# Design review: a minibinder against a Bacillales glutaredoxin domain

The starting design was a 77-residue minibinder that laid its second and third helices against a glutaredoxin domain-containing protein from Bacillales. All structures and binding effects here came from computation, not measurement.

Target sequence, possibly one domain of the protein: MKITLYVSDHCESCEQVLRFFKEKDLIYEVLNVTFDQRKFDQMLSEGGIATPFIVMGSQTFHVFDRDKIEVFLNTAKP

Starting design: NNREEEIKEYKKELEELAEELEEIIEEQGYDAEVEVVLEVIDEYLFLIDKELIDKRELKRIKKAIEVAEEMIEEFRN

Computed backbone of the complex, before any changes:
Amino acid sequence: MKITLYVSDHCESCEQVLRFFKEKDLIYEVLNVTFDQRKFDQMLSEGGIATPFIVMGSQTFHVFDRDKIEVFLNTAKP
Amino acid sequence: NNREEEIKEYKKELEELAEELEEIIEEQGYDAEVEVVLEVIDEYLFLIDKELIDKRELKRIKKAIEVAEEMIEEFRN
């Protein structure tokens, strides 16, 4: 499952996302959109309009909700 | 010109979508993702009123409209 985390500078909720995924034994990519229009456009193309925006396979999350994300991870893993 | 007309059209759409999202919260209760989208819409409405919208914001506003429409459809079905 491909995981992409869209974040920006000066974003406490983004730091919470990064800390959470750092604790997981998962492969993920971090794209900082603060001064990078191409990365912001990439986030838009995946359905995100603000950071943090979390893409996990075909599922997206517009907000960091630890419980919902953990349920999704447990459901996606047999 | 064309940009000014486009912005006026987006403003009307954003206002209508904000009302629908607020109704969803009133009818179905708080939802964090609905609230994020509503906050984004309110920010763009503010920027439109201040005449602080450039080409980059227009693309972002269009996506915000699309996301809001999809979210409303999900909650109303």

On binder helix 2, Ala32, Glu33 and Val36 gathered around target Val63, and Glu33 hydrogen-bonded to the backbone of target His62. Binder Val37, Val40, Lys63, Ala64 and Val67 surrounded target Ile49, a loop residue. Binder helix 3 also faced a target helix: Arg56 met target Gln37, Arg60 lay across target Phe40 and Leu44, and Lys59 formed a salt bridge with target Asp41.

Each variant was built from and compared with the reference, the best design up to that point. All edits were to the binder.

## Isoleucine 41 to valine, arginine 60 to leucine, glutamate 66 to isoleucine

These edits were modeled together and appeared to impair binding. Binder Leu60 kept target Phe40 but traded Leu44 for Ile49, while binder Arg56 moved from target Gln37 to Phe40 and the Val33 backbone. Binder positions 41 and 66 made no lasting contact, and no single cause could be isolated.

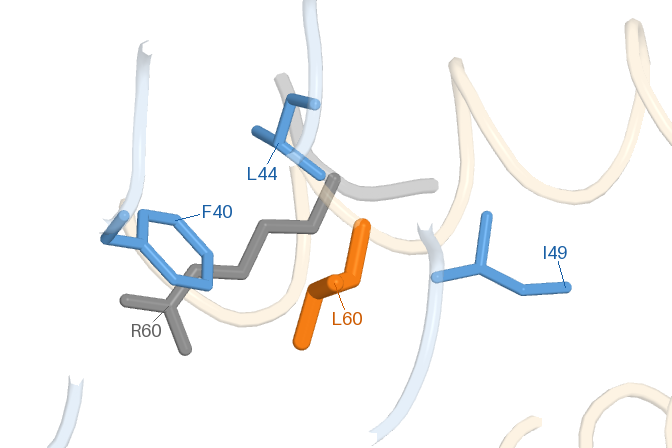
Arginine 60 to leucine, with the old side chain gray, the new one orange, and target Phe40, Leu44 and Ile49 blue. In every panel, a dashed line is a polar contact in that particular model; the text counts only contacts that most of the models share.

## Glutamate 33 to leucine, valine 37 to tryptophan, arginine 56 to threonine

The computed verdict on this trio was strongly destabilizing for binding. The variant could not be placed reliably. A leucine side chain cannot replace glutamate's hydrogen bond to target His62, and tryptophan may have crowded target Ile49.

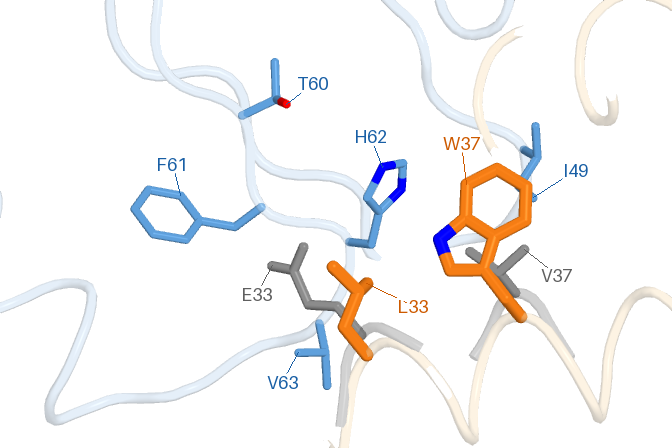
Glutamate 33 to leucine and valine 37 to tryptophan, overlaid on the earlier pose near target Ile49, His62 and Val63.

## Lysine 63 to histidine

With lysine 63 changed to histidine, predicted affinity fell sharply. The lysine had rested against target Leu44 and Ile49, and without it no dependable binding mode emerged. A short, rigid ring probably could not span both residues.

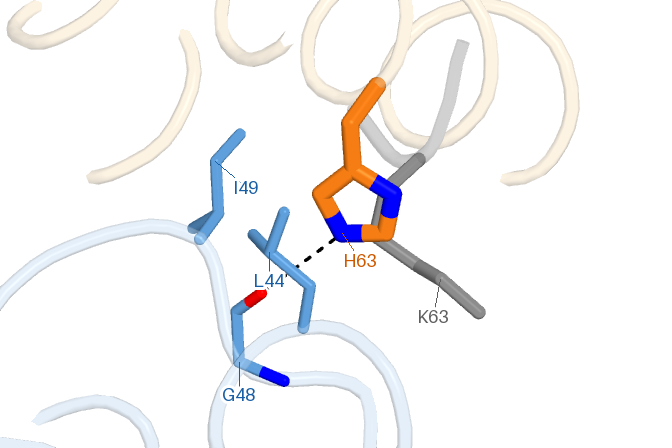
Lysine 63 to histidine beside target Leu44, Gly48 and Ile49.

## Arginine 60 to tyrosine

Modeling arginine 60 to tyrosine suggested weaker binding. The ring still touched target Phe40 and Leu44, but binder Arg56 lost target Gln37 and binder Lys59 lost target Leu44. Its bulk may have displaced these neighbors.

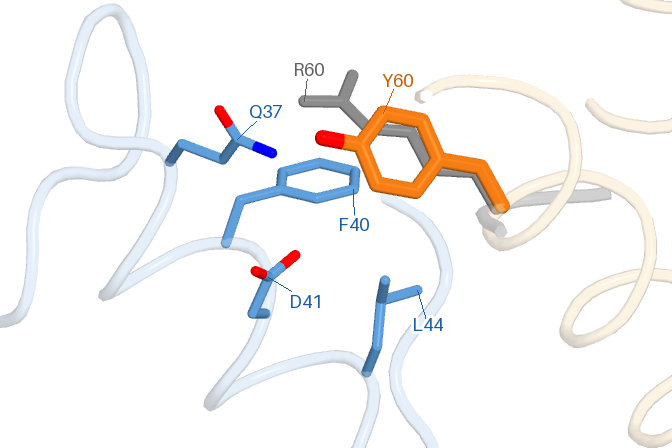
Arginine 60 to tyrosine near target Gln37, Phe40, Asp41 and Leu44.

## Valine 40 to tryptophan, arginine 60 to tryptophan, valine 67 to histidine

This combination was predicted to be highly destabilizing for binding. No credible complex formed. Both valines had bordered target Ile49, so crowding was plausible there, as it was where Trp60 would face target Phe40.

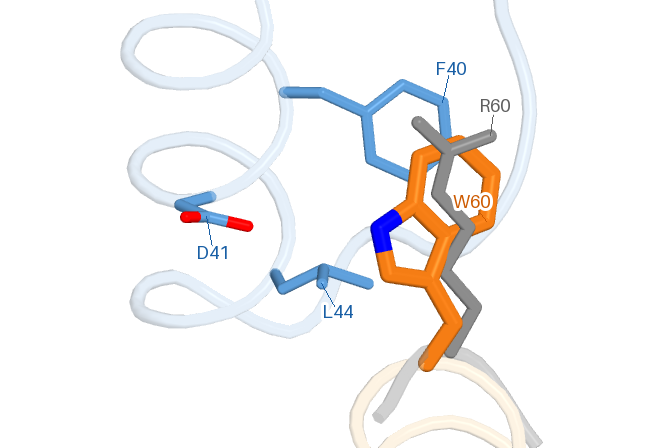
Arginine 60 to tryptophan, overlaid on the earlier pose near target Phe40, Asp41 and Leu44.

## Lysine 55 to glutamate

After lysine 55 became glutamate, predicted affinity held about level. Neither side chain on helix 3 engaged the target consistently, which likely explained why charge reversal was tolerated. The starting design remained the reference.

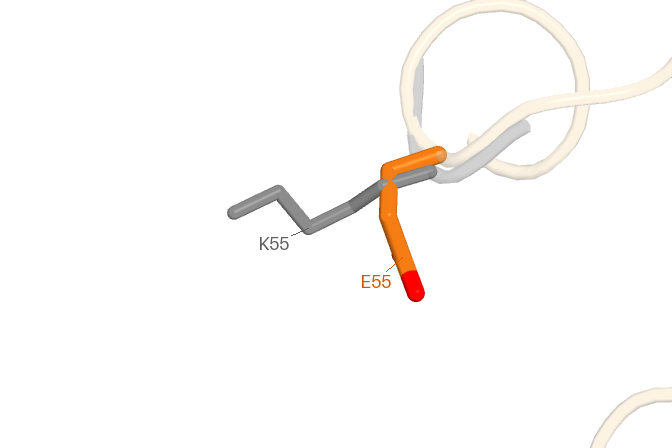
Lysine 55 to glutamate, with no target residue near enough to draw.

## Valine 40 to isoleucine, lysine 59 to glutamate, methionine 71 to tyrosine

When modeled, these edits appeared to impair binding severely. The binder's placement became uncertain. Glutamate would face target Asp41 with a like charge instead of a salt bridge, although the larger side chains near target Ile49 and His62 could also have contributed.

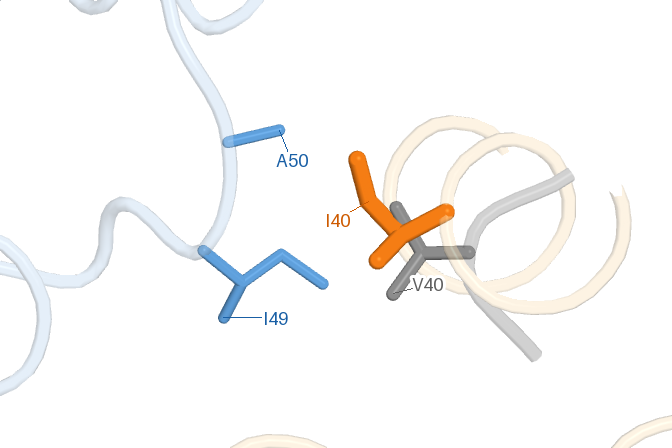
Valine 40 to isoleucine beside target Ile49 and Ala50.

## Glutamate 33 to isoleucine, lysine 59 to glutamate, arginine 60 to tyrosine

The prediction for this set was a greatly destabilized complex. No trustworthy pose remained to inspect. The edits removed the binder's polar partners for target His62 and Asp41, and added a tyrosine already unfavorable alone.

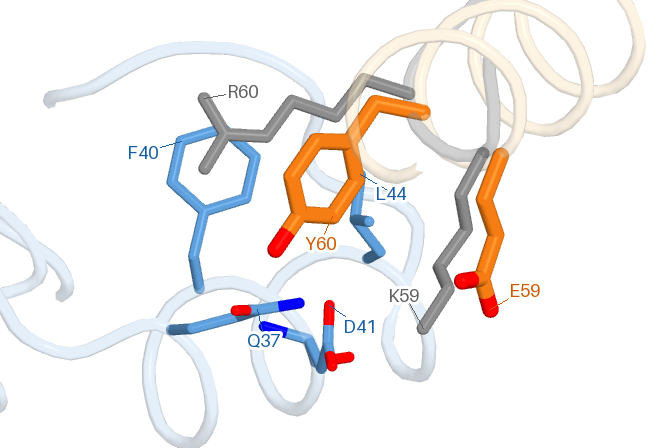
Arginine 60 to tyrosine and lysine 59 to glutamate, overlaid on the earlier pose near target Phe40, Asp41 and Leu44.

## Alanine 32 to phenylalanine, aspartate 54 to threonine, arginine 60 to isoleucine

As a result of these edits, predicted affinity increased. Binder Phe32 reached target Asp65 instead of Val63, binder Ile60 kept only target Phe40, and Thr54, in a binder loop, made no regular contact.

Elsewhere, binder Glu33 gained a hydrogen bond to the backbone of target Val63. Binder Arg56 left target Gln37 to lie against Phe40 and bond to the Val33 backbone, while binder Val67 lost target Ile49. The helices may have seated better, though no one edit could be credited. This variant became the reference.

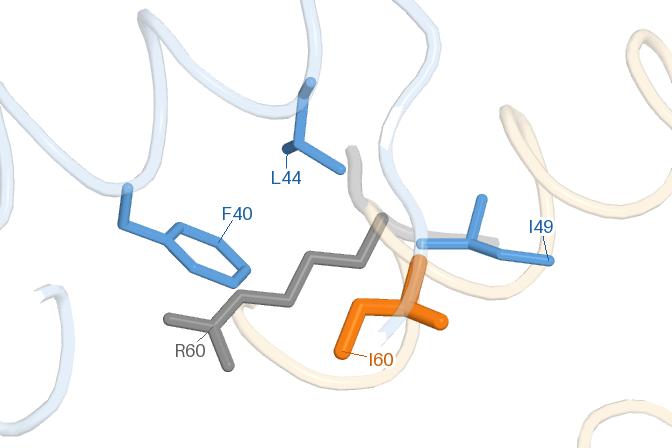
Arginine 60 to isoleucine near target Phe40, Leu44 and Ile49.

## Phenylalanine 32 to alanine, isoleucine 60 to leucine, lysine 63 to histidine

In the model, this variant appeared to bind far more weakly. In the reference, binder Lys63 had bonded to the backbone of target Leu44 and touched Leu44, Gly47 and Ile49, whereas histidine merely touched Leu44. Binder Leu60 kept target Phe40, but Ala32 lost target Asp65 and Glu33 lost its bond to target Val63. Histidine, already harmful alone, was the likeliest cause.

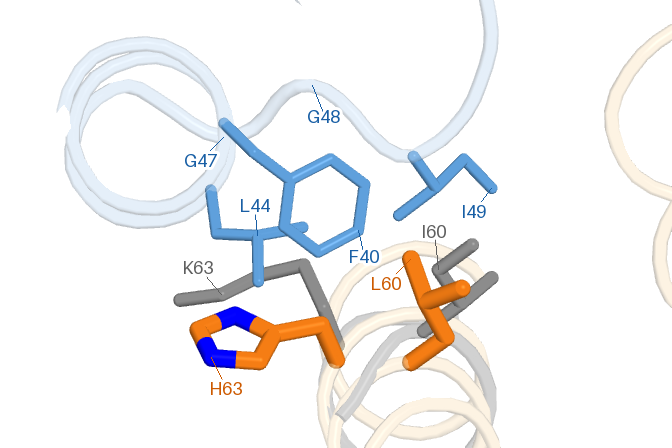
Lysine 63 to histidine and isoleucine 60 to leucine near target Phe40, Leu44, Gly47 and Ile49.

## Glutamate 33 to arginine, valine 40 to glutamate, valine 67 to lysine

The computed verdict on these charge changes was severely destabilizing for binding. No convincing arrangement emerged. Arginine could not accept glutamate's hydrogen bonds, and the other edits put charges where valines had met target Ile49, Gly47 and His62, probably making burial costly.

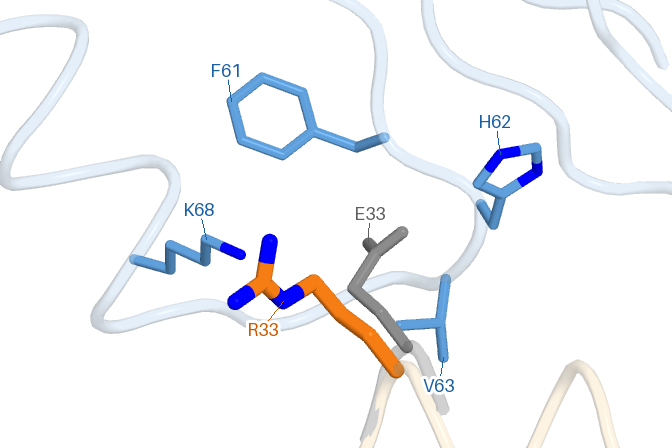
Glutamate 33 to arginine, overlaid on the earlier pose near target His62, Val63 and Lys68.

## Phenylalanine 32 to methionine

Changing phenylalanine 32 to methionine raised predicted affinity. Methionine touched both target Val63 and Asp65, where alanine had reached only the former and phenylalanine only the latter. Its flexible chain apparently followed this loop better, and the edit was carried into the reference.

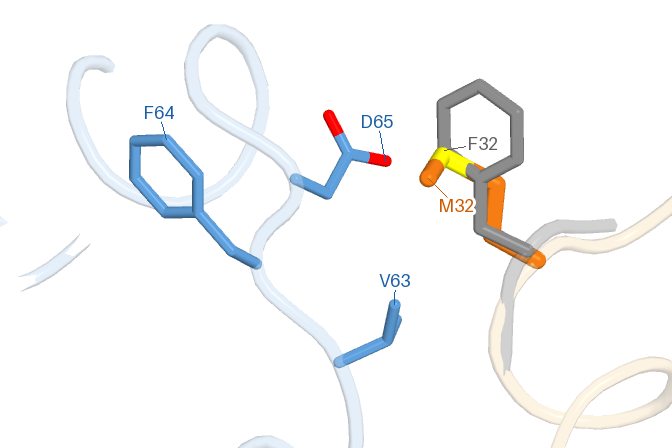
Phenylalanine 32 to methionine beside target Val63, Phe64 and Asp65.

## Valine 37 to asparagine

Valine 37 to asparagine, modeled alone, appeared to weaken binding greatly. Both side chains only grazed target Ile49, so direct contact did not explain the drop. Binder Glu33 lost its bond to target Val63, suggesting that a polar residue one turn away had unsettled helix 2.

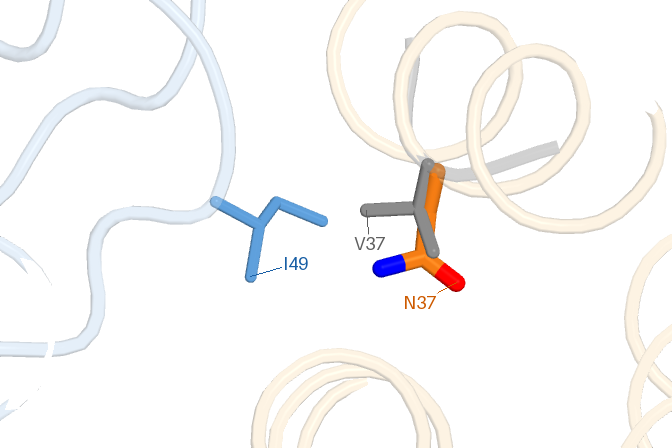
Valine 37 to asparagine near target Ile49.

## Glutamate 35 to glutamine, lysine 63 to histidine, glutamate 73 to alanine

These edits were computed to be strongly destabilizing for binding. Histidine again gave up target Ile49 and the Leu44 backbone bond. The binder also lost its bonds to target Val33 and Val63, and its Lys59 left target Phe40. Binder positions 35 and 73 had no persistent contacts, so suspicion again fell on histidine.

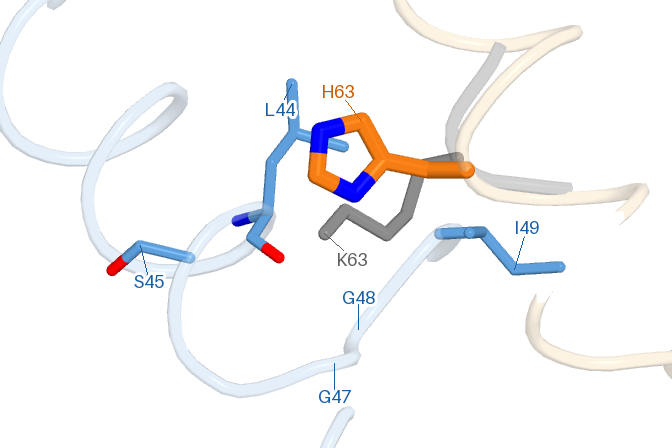
Lysine 63 to histidine near target Leu44, Gly47 and Ile49.

## Methionine 32 to valine, glutamate 33 to proline, valine 37 to tyrosine

With these edits, predicted affinity dropped steeply. The binder found no well-defined position. Proline removed the side chain that bonded to target His62 and Val63 and may have distorted helix 2, but its effect was not separable from the others.

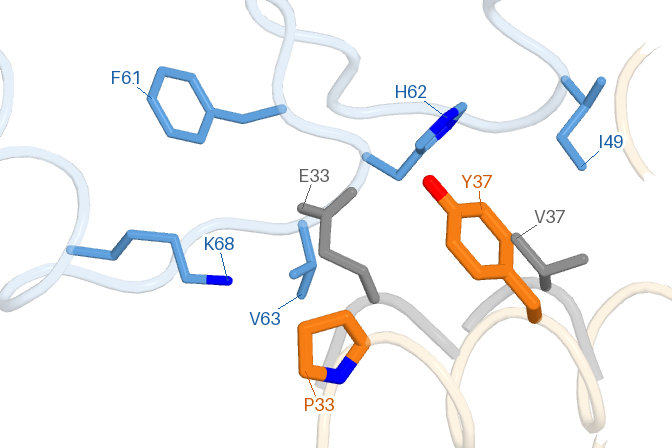
Glutamate 33 to proline and valine 37 to tyrosine, overlaid on the earlier pose near target Ile49, His62 and Val63.

## Glutamate 33 to aspartate, arginine 56 to tyrosine, alanine 64 to leucine

Modeling this combination pointed to much poorer binding. Binder Asp33 kept its bond to target His62 and gained a salt bridge with Lys68, but lost Phe61 and Val63 and approached the like-charged Asp65. Binder Tyr56 bonded to target Asp41 instead of the Val33 backbone. Binder Leu64 still met target Ile49, perhaps too tightly.

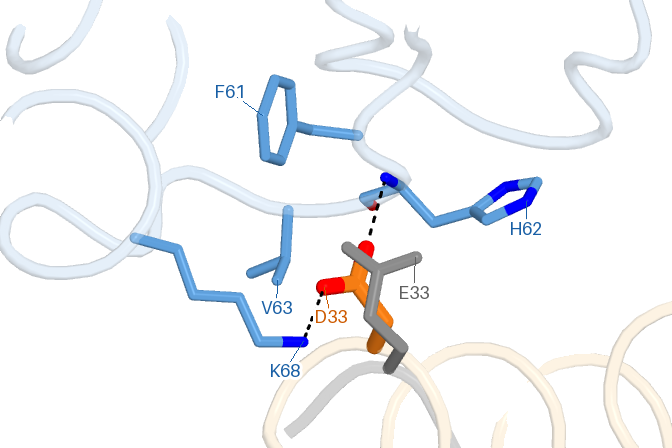
Glutamate 33 to aspartate near target Phe61, His62, Val63 and Lys68.

## Methionine 32 to leucine, glutamate 33 to aspartate, arginine 56 to leucine

The predicted effect of this set was destabilizing for binding. Binder Leu32 lost target Val63, and binder Leu56 kept target Phe40 without the Val33 bond. Binder Asp33 again exchanged target Phe61 and Val63 for a salt bridge with Lys68, which apparently could not offset the combined losses.

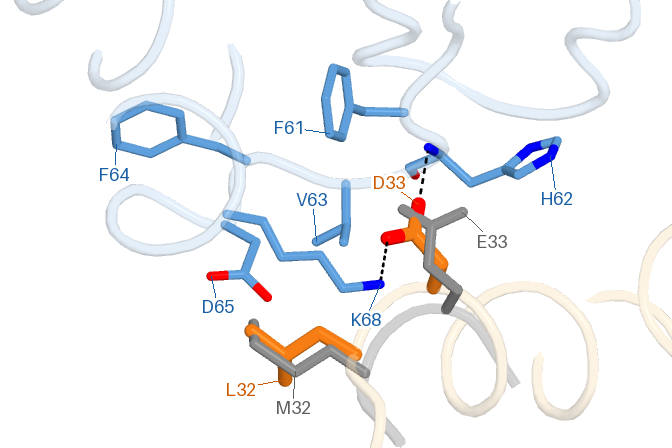
Glutamate 33 to aspartate and methionine 32 to leucine near target His62, Val63, Asp65 and Lys68.

## Valine 36 to leucine, arginine 56 to tryptophan, isoleucine 60 to phenylalanine

As a result of these enlargements, predicted affinity decreased sharply. Binder Phe60 reached target Phe40, Leu44 and Ile49, and binder Leu36 added target His62. However, binder Trp56 lacked the bond to target Val33, and binder Glu33 lost target Phe61 and Val63. The added bulk may have lifted helix 2 from that loop.

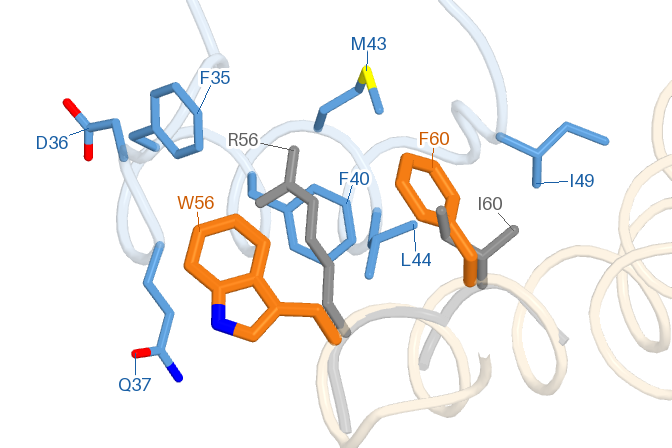
Isoleucine 60 to phenylalanine and arginine 56 to tryptophan near target Gln37, Phe40, Leu44 and Ile49.

## The final design and what the target favored

The best design carried alanine 32 to methionine, aspartate 54 to threonine and arginine 60 to isoleucine. It was predicted to bind far better than the start, with a confidently modeled interface.

Final design: NNREEEIKEYKKELEELAEELEEIIEEQGYDMEVEVVLEVIDEYLFLIDKELITKRELKIIKKAIEVAEEMIEEFRN

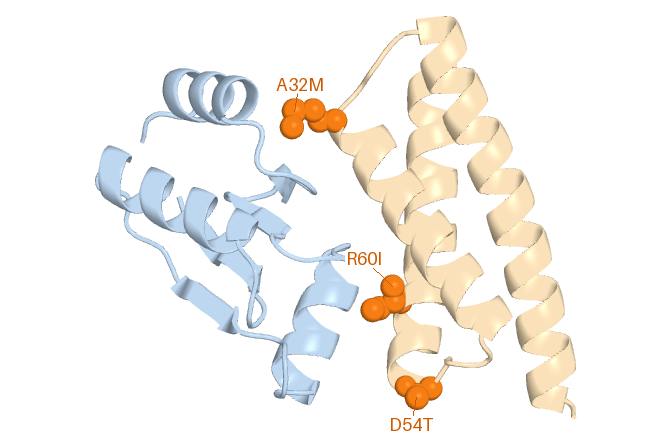
The final complex, with the target pale blue, the binder pale orange and side chains that differ from the start as orange spheres.

On binder helix 2, the predictions favored a flexible Met32 spanning target Val63 and Asp65, and a Glu33 long enough to bond to the backbones of both target His62 and Val63. Every variant that lost the Val63 bond fared worse. On helix 3, they favored Arg56 reaching the backbone of target Val33, Lys59 paired with target Asp41, and a compact Ile60 against target Phe40, although these preferences, like that for Glu33, rested on combined edits.

Around target Ile49, the predictions favored the long chain of binder Lys63 and small nonpolar residues at binder positions 37, 40 and 64. The clearest things to avoid on the binder, each tested alone, were histidine at 63, asparagine at 37 and tyrosine at 60. Combined edits also argued against bulk or new charges around target Ile49, and against gaining extra packing at the expense of hydrogen bonds to the target's backbone.